Side-chain edits in a minibinder against a bacterial DNA repair methyltransferase

The target is methylated-DNA--protein-cysteine methyltransferase, from bacteria.

Target sequence: MNEVQMKCETTIGTIFISATSDYITRIFWTKAPVSFVSLDSRTKEAILIKKAKKQIDEYLAGKRKEFDLPIFYEGTTFQKEVWRELCNIPYGKTINYSELAIKVKRPKAVRAVGSANGKNPLSIVVPCHRVIGKSGELSGYAGGVKIKEALLKLEGLK

Starting binder: MSIVERIARRYGPRYDLRQLDRMLDRAERAELRAQRRGASEREQERLSILAYAIIEMIDRAEEREEREQRRRRR

All structures and binding effects here are model predictions, and experiments might show otherwise.

The first variant combines I55→V and D59→P in the binder's third helix, and is a poorer predicted binder than the start. Originally, I55 rests against the target's F78 and A112, and D59 against its K108 and A109. The variant cannot be placed reliably on the target, so its contacts are unknown. Valine is shorter than isoleucine and proline can strain a helix, but the effects cannot be separated here. The start remains the incumbent, the best design so far.

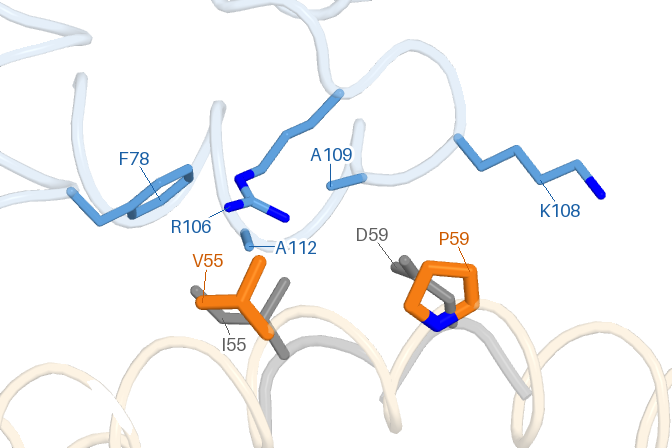
I55→V and D59→P near target F78, K108, A109 and A112, with old side chains in gray, new ones in orange and target residues in blue. Dashes in these pictures mark polar contacts in a single prediction; the description keeps to bonds found in a majority of the models.

L24→F, in the second helix, leaves the modelled interface about as good as before. The leucine has no lasting contact with the target, and the larger ring only grazes its F78, probably burying too little surface to matter. The edit is not kept.

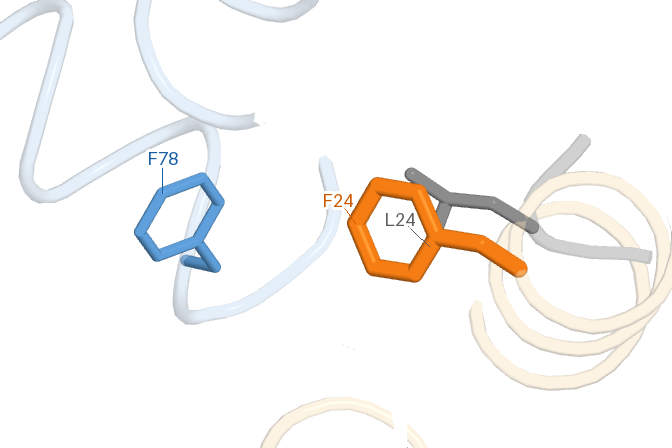
L24→F beside target F78.

With L20→I, in the same helix, predicted binding is essentially unchanged. Neither isomer makes a persistent contact with the target, and the incumbent stays.

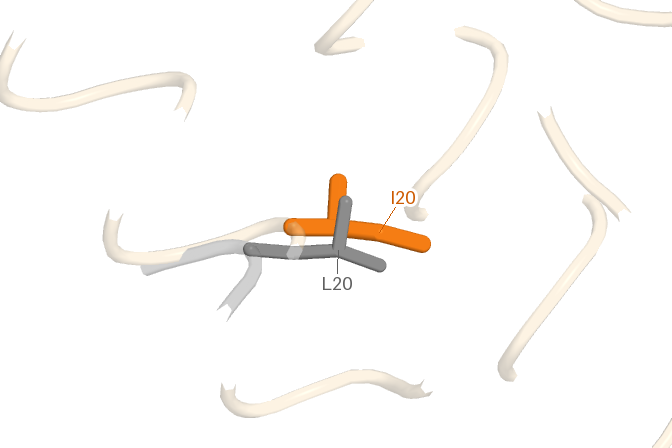
L20→I, with no target residue close enough to be drawn.

The next variant pairs E5→Q in the first helix with L32→I in the second, and the modelled interface improves. Position 5 stays clear of the target, while isoleucine at 32 lies against the target's loop residues E74 and G75, as leucine did. Branching nearer the backbone may suit this loop, but the contacts do not show which edit helps. Both enter the incumbent.

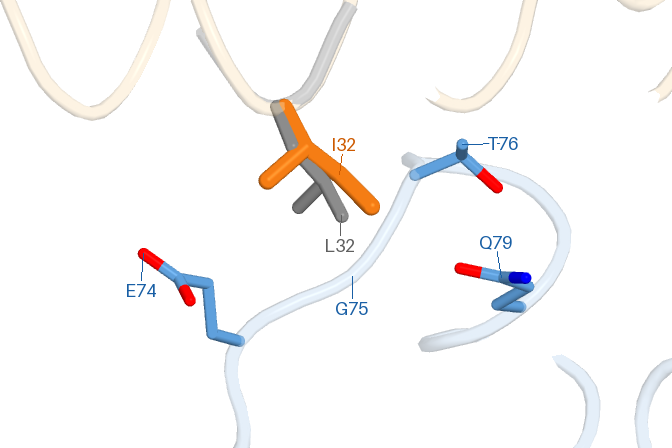
L32→I beside target E74, G75, T76 and Q79.

I55→V alone is strongly disfavored by the calculation. The isoleucine's contact with target F78 and A112 gives way to a complex with no dependable arrangement. Only a methylene group is removed, which suggests that this nonpolar patch needs to be closely filled. I55 stays.

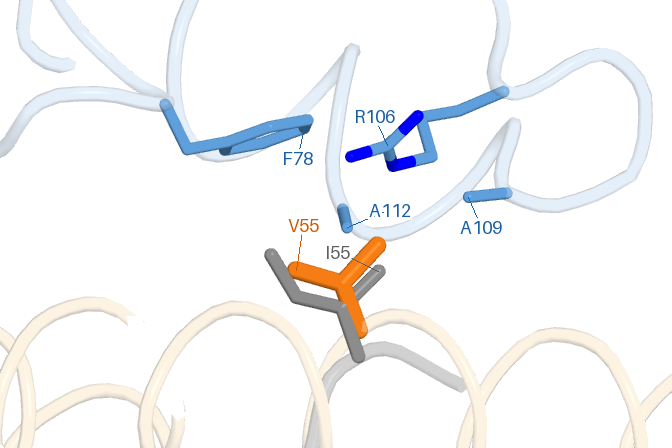
I55→V near target F78, R106, A109 and A112.

D25→E, in the second helix, makes little difference to the calculation. Aspartate forms a salt bridge with the target's K119, whereas the longer glutamate only brushes it. That ion pair therefore seems to contribute little, and the incumbent is unchanged.

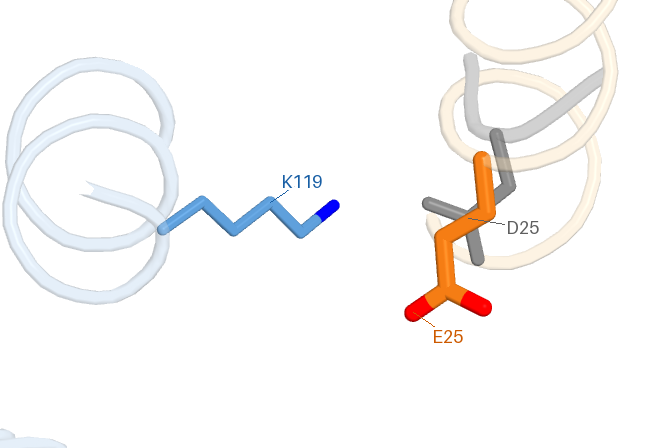
D25→E beside target K119.

The pair I55→V and D59→P returns on the current incumbent, and is predicted to destabilize the complex greatly. Valine still meets target F78 and A112, and proline touches K108 but not A109. The binder's E62 also loses its salt bridge with target R111. Given its result alone, valine is the likelier cause, although it keeps the same partners. The variant is dropped.

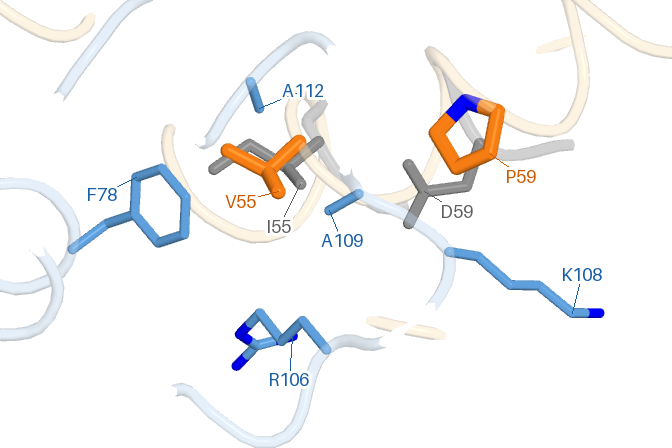
I55→V and D59→P near target F78, K108, A109 and A112.

Combining E41→P with D59→P, both in the third helix, gives a better predicted binder. Position 41 engages the target neither before nor after; it lies near the start of the helix, where proline is often comfortable. At 59, proline keeps the contact with target K108 and gives up A109. The contacts do not explain the gain, and neither edit can claim it alone, but proline at 59 is evidently tolerated when I55 is present. This variant becomes the incumbent.

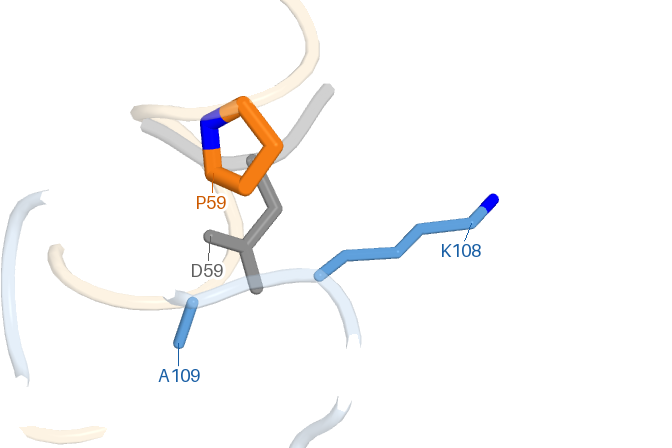
D59→P beside target K108 and A109.

When I32→L is joined by E56→T in the third helix, the modelled interface deteriorates. In the incumbent, I32 spans the target's E74, G75 and T76, while leucine keeps only G75. Threonine at 56 just reaches target R106, where glutamate had no regular partner. The poorer coverage of the loop fits a preference for isoleucine, though threonine may share the blame. Neither edit is kept.

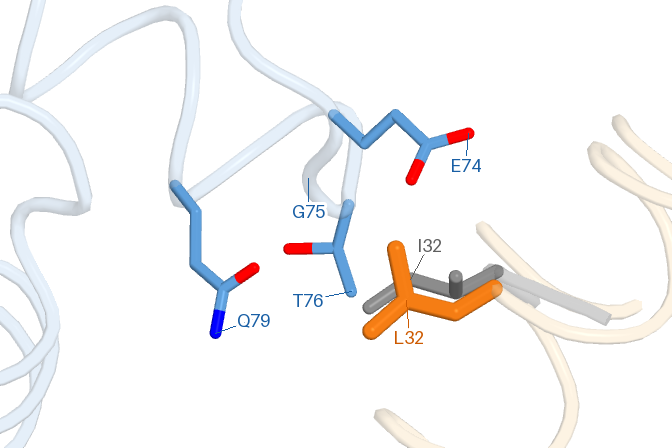
I32→L beside target E74, G75, T76 and Q79.

D21→W, in the second helix, is predicted to stabilize the complex. The aspartate's salt bridge with target R111 is replaced by an indole ring lying against R111 and S115. Tryptophan's broad face suits arginine, offering nonpolar contact and potentially a cation–π interaction. This apparently outweighs both the lost ion pair and the packing that the binder's I58 and E62 no longer make with R111. W21 joins the incumbent.

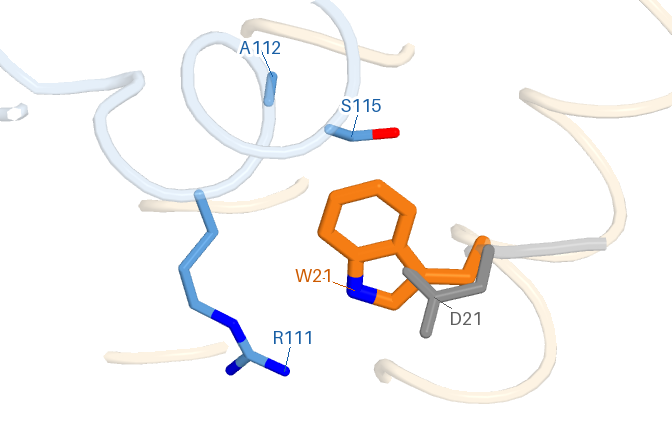
D21→W beside target R111, A112 and S115.

On this new background, I55→V makes the design less likely to bind, by the model. Valine holds on to target F78 but loses A112. The binder's S48 gains a hydrogen bond to target T77, while its Y52 loses one to the backbone of F78, among other shifts. The shorter side chain again seems to underfill its site, and isoleucine is retained.

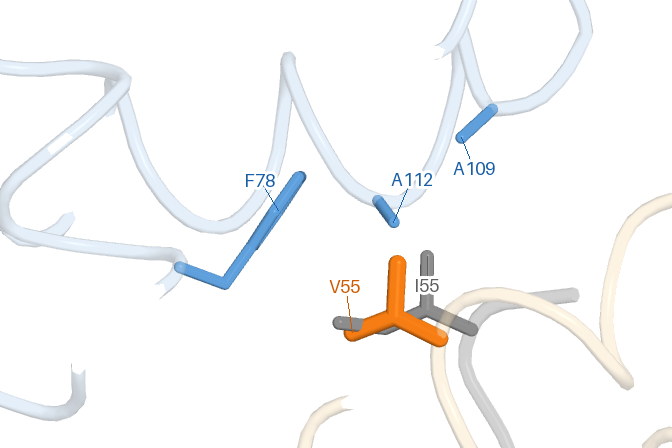
I55→V near target F78, A109 and A112.

E28→K in the second helix, together with Y52→L in the third, yields a much poorer predicted binder. In the incumbent, E28 lies against target T76 and pairs with K119. Y52 contacts the target's T77, F78 and R106, and hydrogen-bonds to E81 and the backbone of F78. The model finds no trustworthy placement for the variant. Lysine would put a positive charge near K119 and leucine cannot form the tyrosine's side-chain hydrogen bonds, so either could be responsible. Both are discarded.

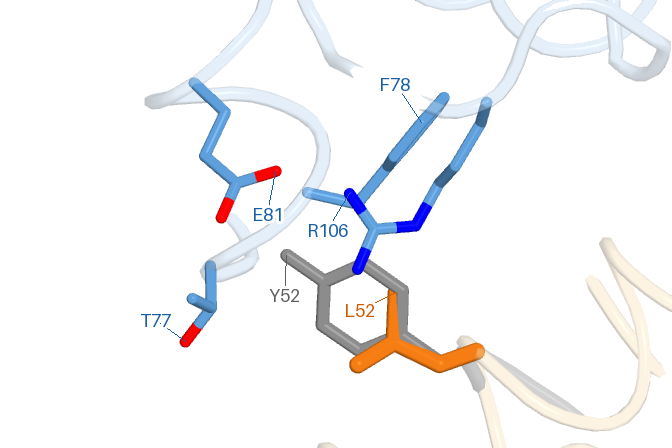
Y52→L near target T77, F78, E81 and R106, with the variant laid onto the earlier design's pose.

The calculation is nearly indifferent to E63→R, in the third helix. Glutamate only skims the target's K108, and arginine brings a like charge close to it. Flexible side chains at the edge of an interface can often turn toward water, which may soften the repulsion. The incumbent stands.

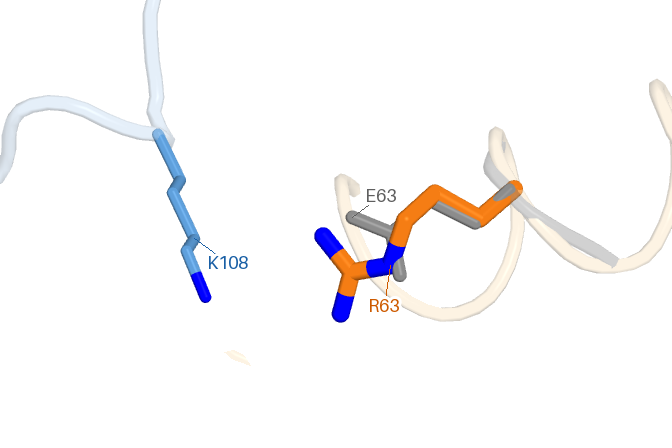
E63→R beside target K108.

With I55→W, the modelled interface deteriorates sharply. Tryptophan keeps the isoleucine's partners, target F78 and A112, and extends to S115. The binder's W21, however, loses its hold on R111 and S115, and its I32 leaves E74. New contacts from binder Q35 to target K80 and from binder E62 to target R111 do not compensate. The large ring probably crowds the site and displaces useful neighbors, and it is not adopted.

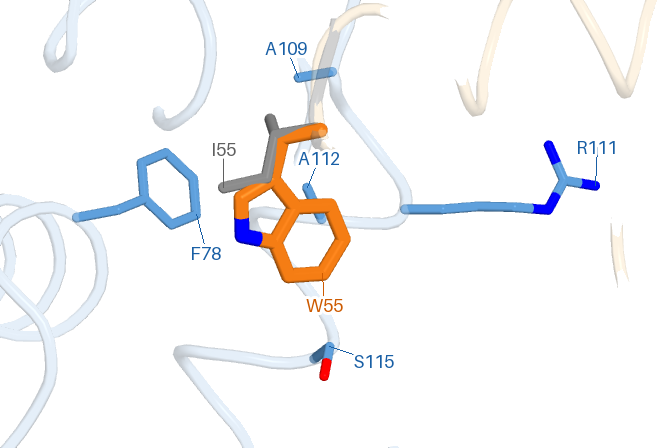
I55→W among target F78, A109, R111, A112 and S115.

E31→F and I32→V, adjacent in the second helix, are heavily disfavored by the calculation. E31 touches target T76 and hydrogen-bonds to both the backbone and the side chain of T77. Phenylalanine rests on G75 and T76 but cannot supply those bonds. Valine at 32 keeps E74 and G75 while losing T76, and the binder's Q35 loses its hydrogen bond to the backbone of G75. Despite gains elsewhere along the helix, the weakened grip on this loop is a plausible cause, with neither edit isolated. The incumbent is kept.

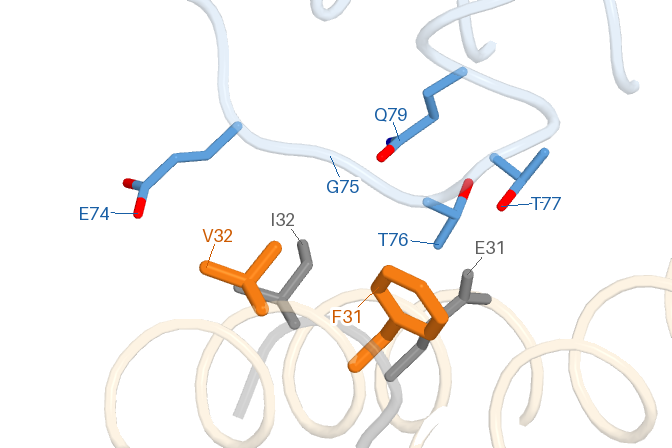
E31→F and I32→V beside target E74, G75, T76, T77 and Q79.

A variant carrying I55→F and P59→N is far less likely to bind, by the model. Phenylalanine leaves target F78 and lies against R111, A112 and S115, while asparagine gives up K108 for a glancing contact with R111. The binder's Y52 loses its hydrogen bonds to E81 and the F78 backbone and gains one to R106. The binder appears to shift, perhaps to accommodate another oversized residue at 55, though the edit at 59 may contribute. Neither is carried forward.

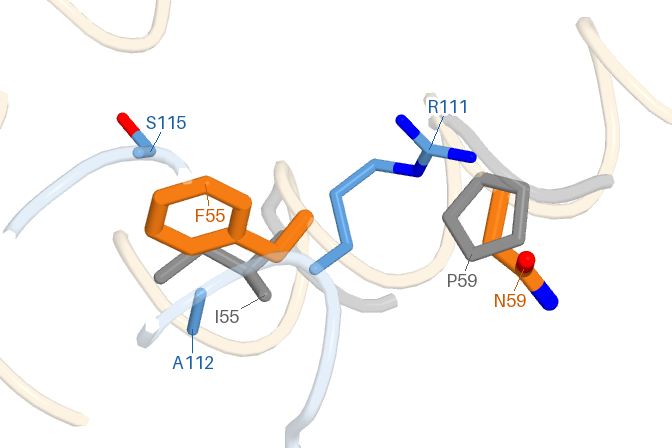
I55→F and P59→N near target R111, A112 and S115, with the old binder laid onto the new pose.

Y52→L by itself is predicted to destabilize the complex. Leucine still touches target F78 and R106, but loses T77 and the hydrogen bonds to E81 and the F78 backbone. A new bond from binder S48 to target T77 does not make up for them, suggesting that the site rewards both the ring and the hydroxyl of tyrosine. The loss is milder than with E28→K included, so that charge reversal probably carried its own cost. Y52 stays.

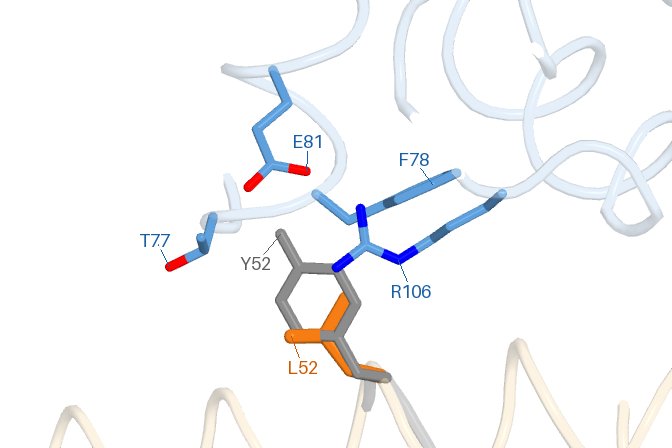
Y52→L beside target T77, F78, E81 and R106.

E31→K with I32→S makes a far poorer predicted binder. No reliable complex emerges, so the new contacts cannot be read. Lysine cannot accept hydrogen bonds from target T77 as glutamate can, and serine is probably too small and polar to cover E74 to T76. Their shares in the loss are unresolved, and the variant is set aside.

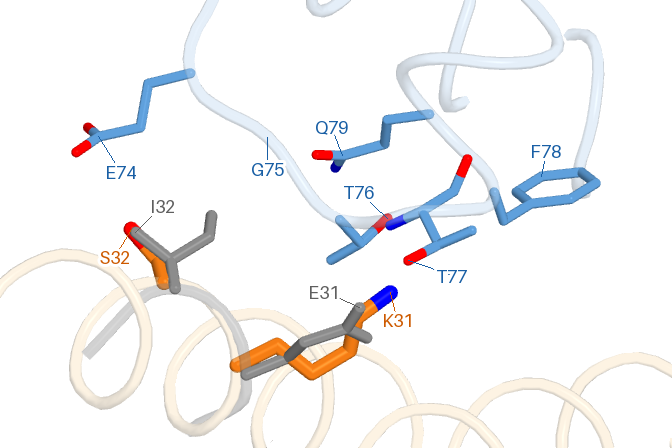
E31→K and I32→S near target residues E74 to Q79, with the variant laid onto the earlier design's pose.

The best design overall carries E5→Q, D21→W, L32→I, E41→P and D59→P. It is a far better predicted binder than the start, with a confidently modelled interface.

Final binder: MSIVQRIARRYGPRYDLRQLWRMLDRAERAEIRAQRRGASPREQERLSILAYAIIEMIPRAEEREEREQRRRRR

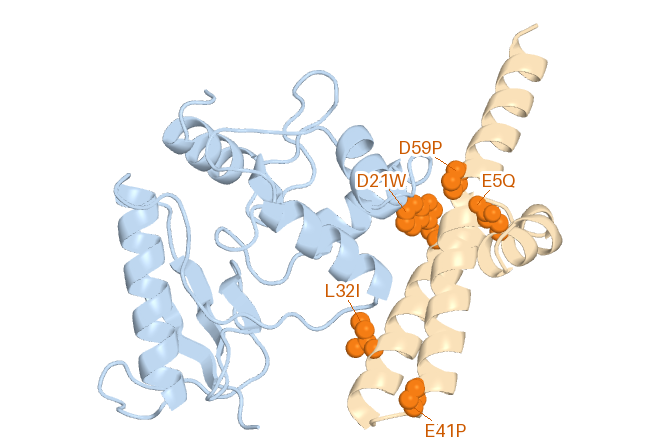
The final complex, with the target in pale blue, the binder in pale orange and the side chains that differ from the start as orange spheres.

Against this target, the predictions favor a binder whose second and third helices share the interface. The clearest preferences are for isoleucine at 55 against target F78 and A112, tyrosine at 52 to contact F78 and R106 and bond to E81, and tryptophan at 21 against R111 and S115. Around the target's E74 to T77, the favored design uses isoleucine at 32 for cover and glutamate at 31 for hydrogen bonds, although these were edited only in pairs. Its Q35 bonds to the G75 backbone, its P59 touches K108, and its E28, R36 and E62 form salt bridges with target K119, E74 and R111, respectively.

The predictions disfavor shrinking or enlarging residue 55, replacing Y52 with leucine, and combinations that remove the glutamate at 28 or 31. The edits tried at binder positions 20, 24, 25 and 63 offer no clear predicted gain.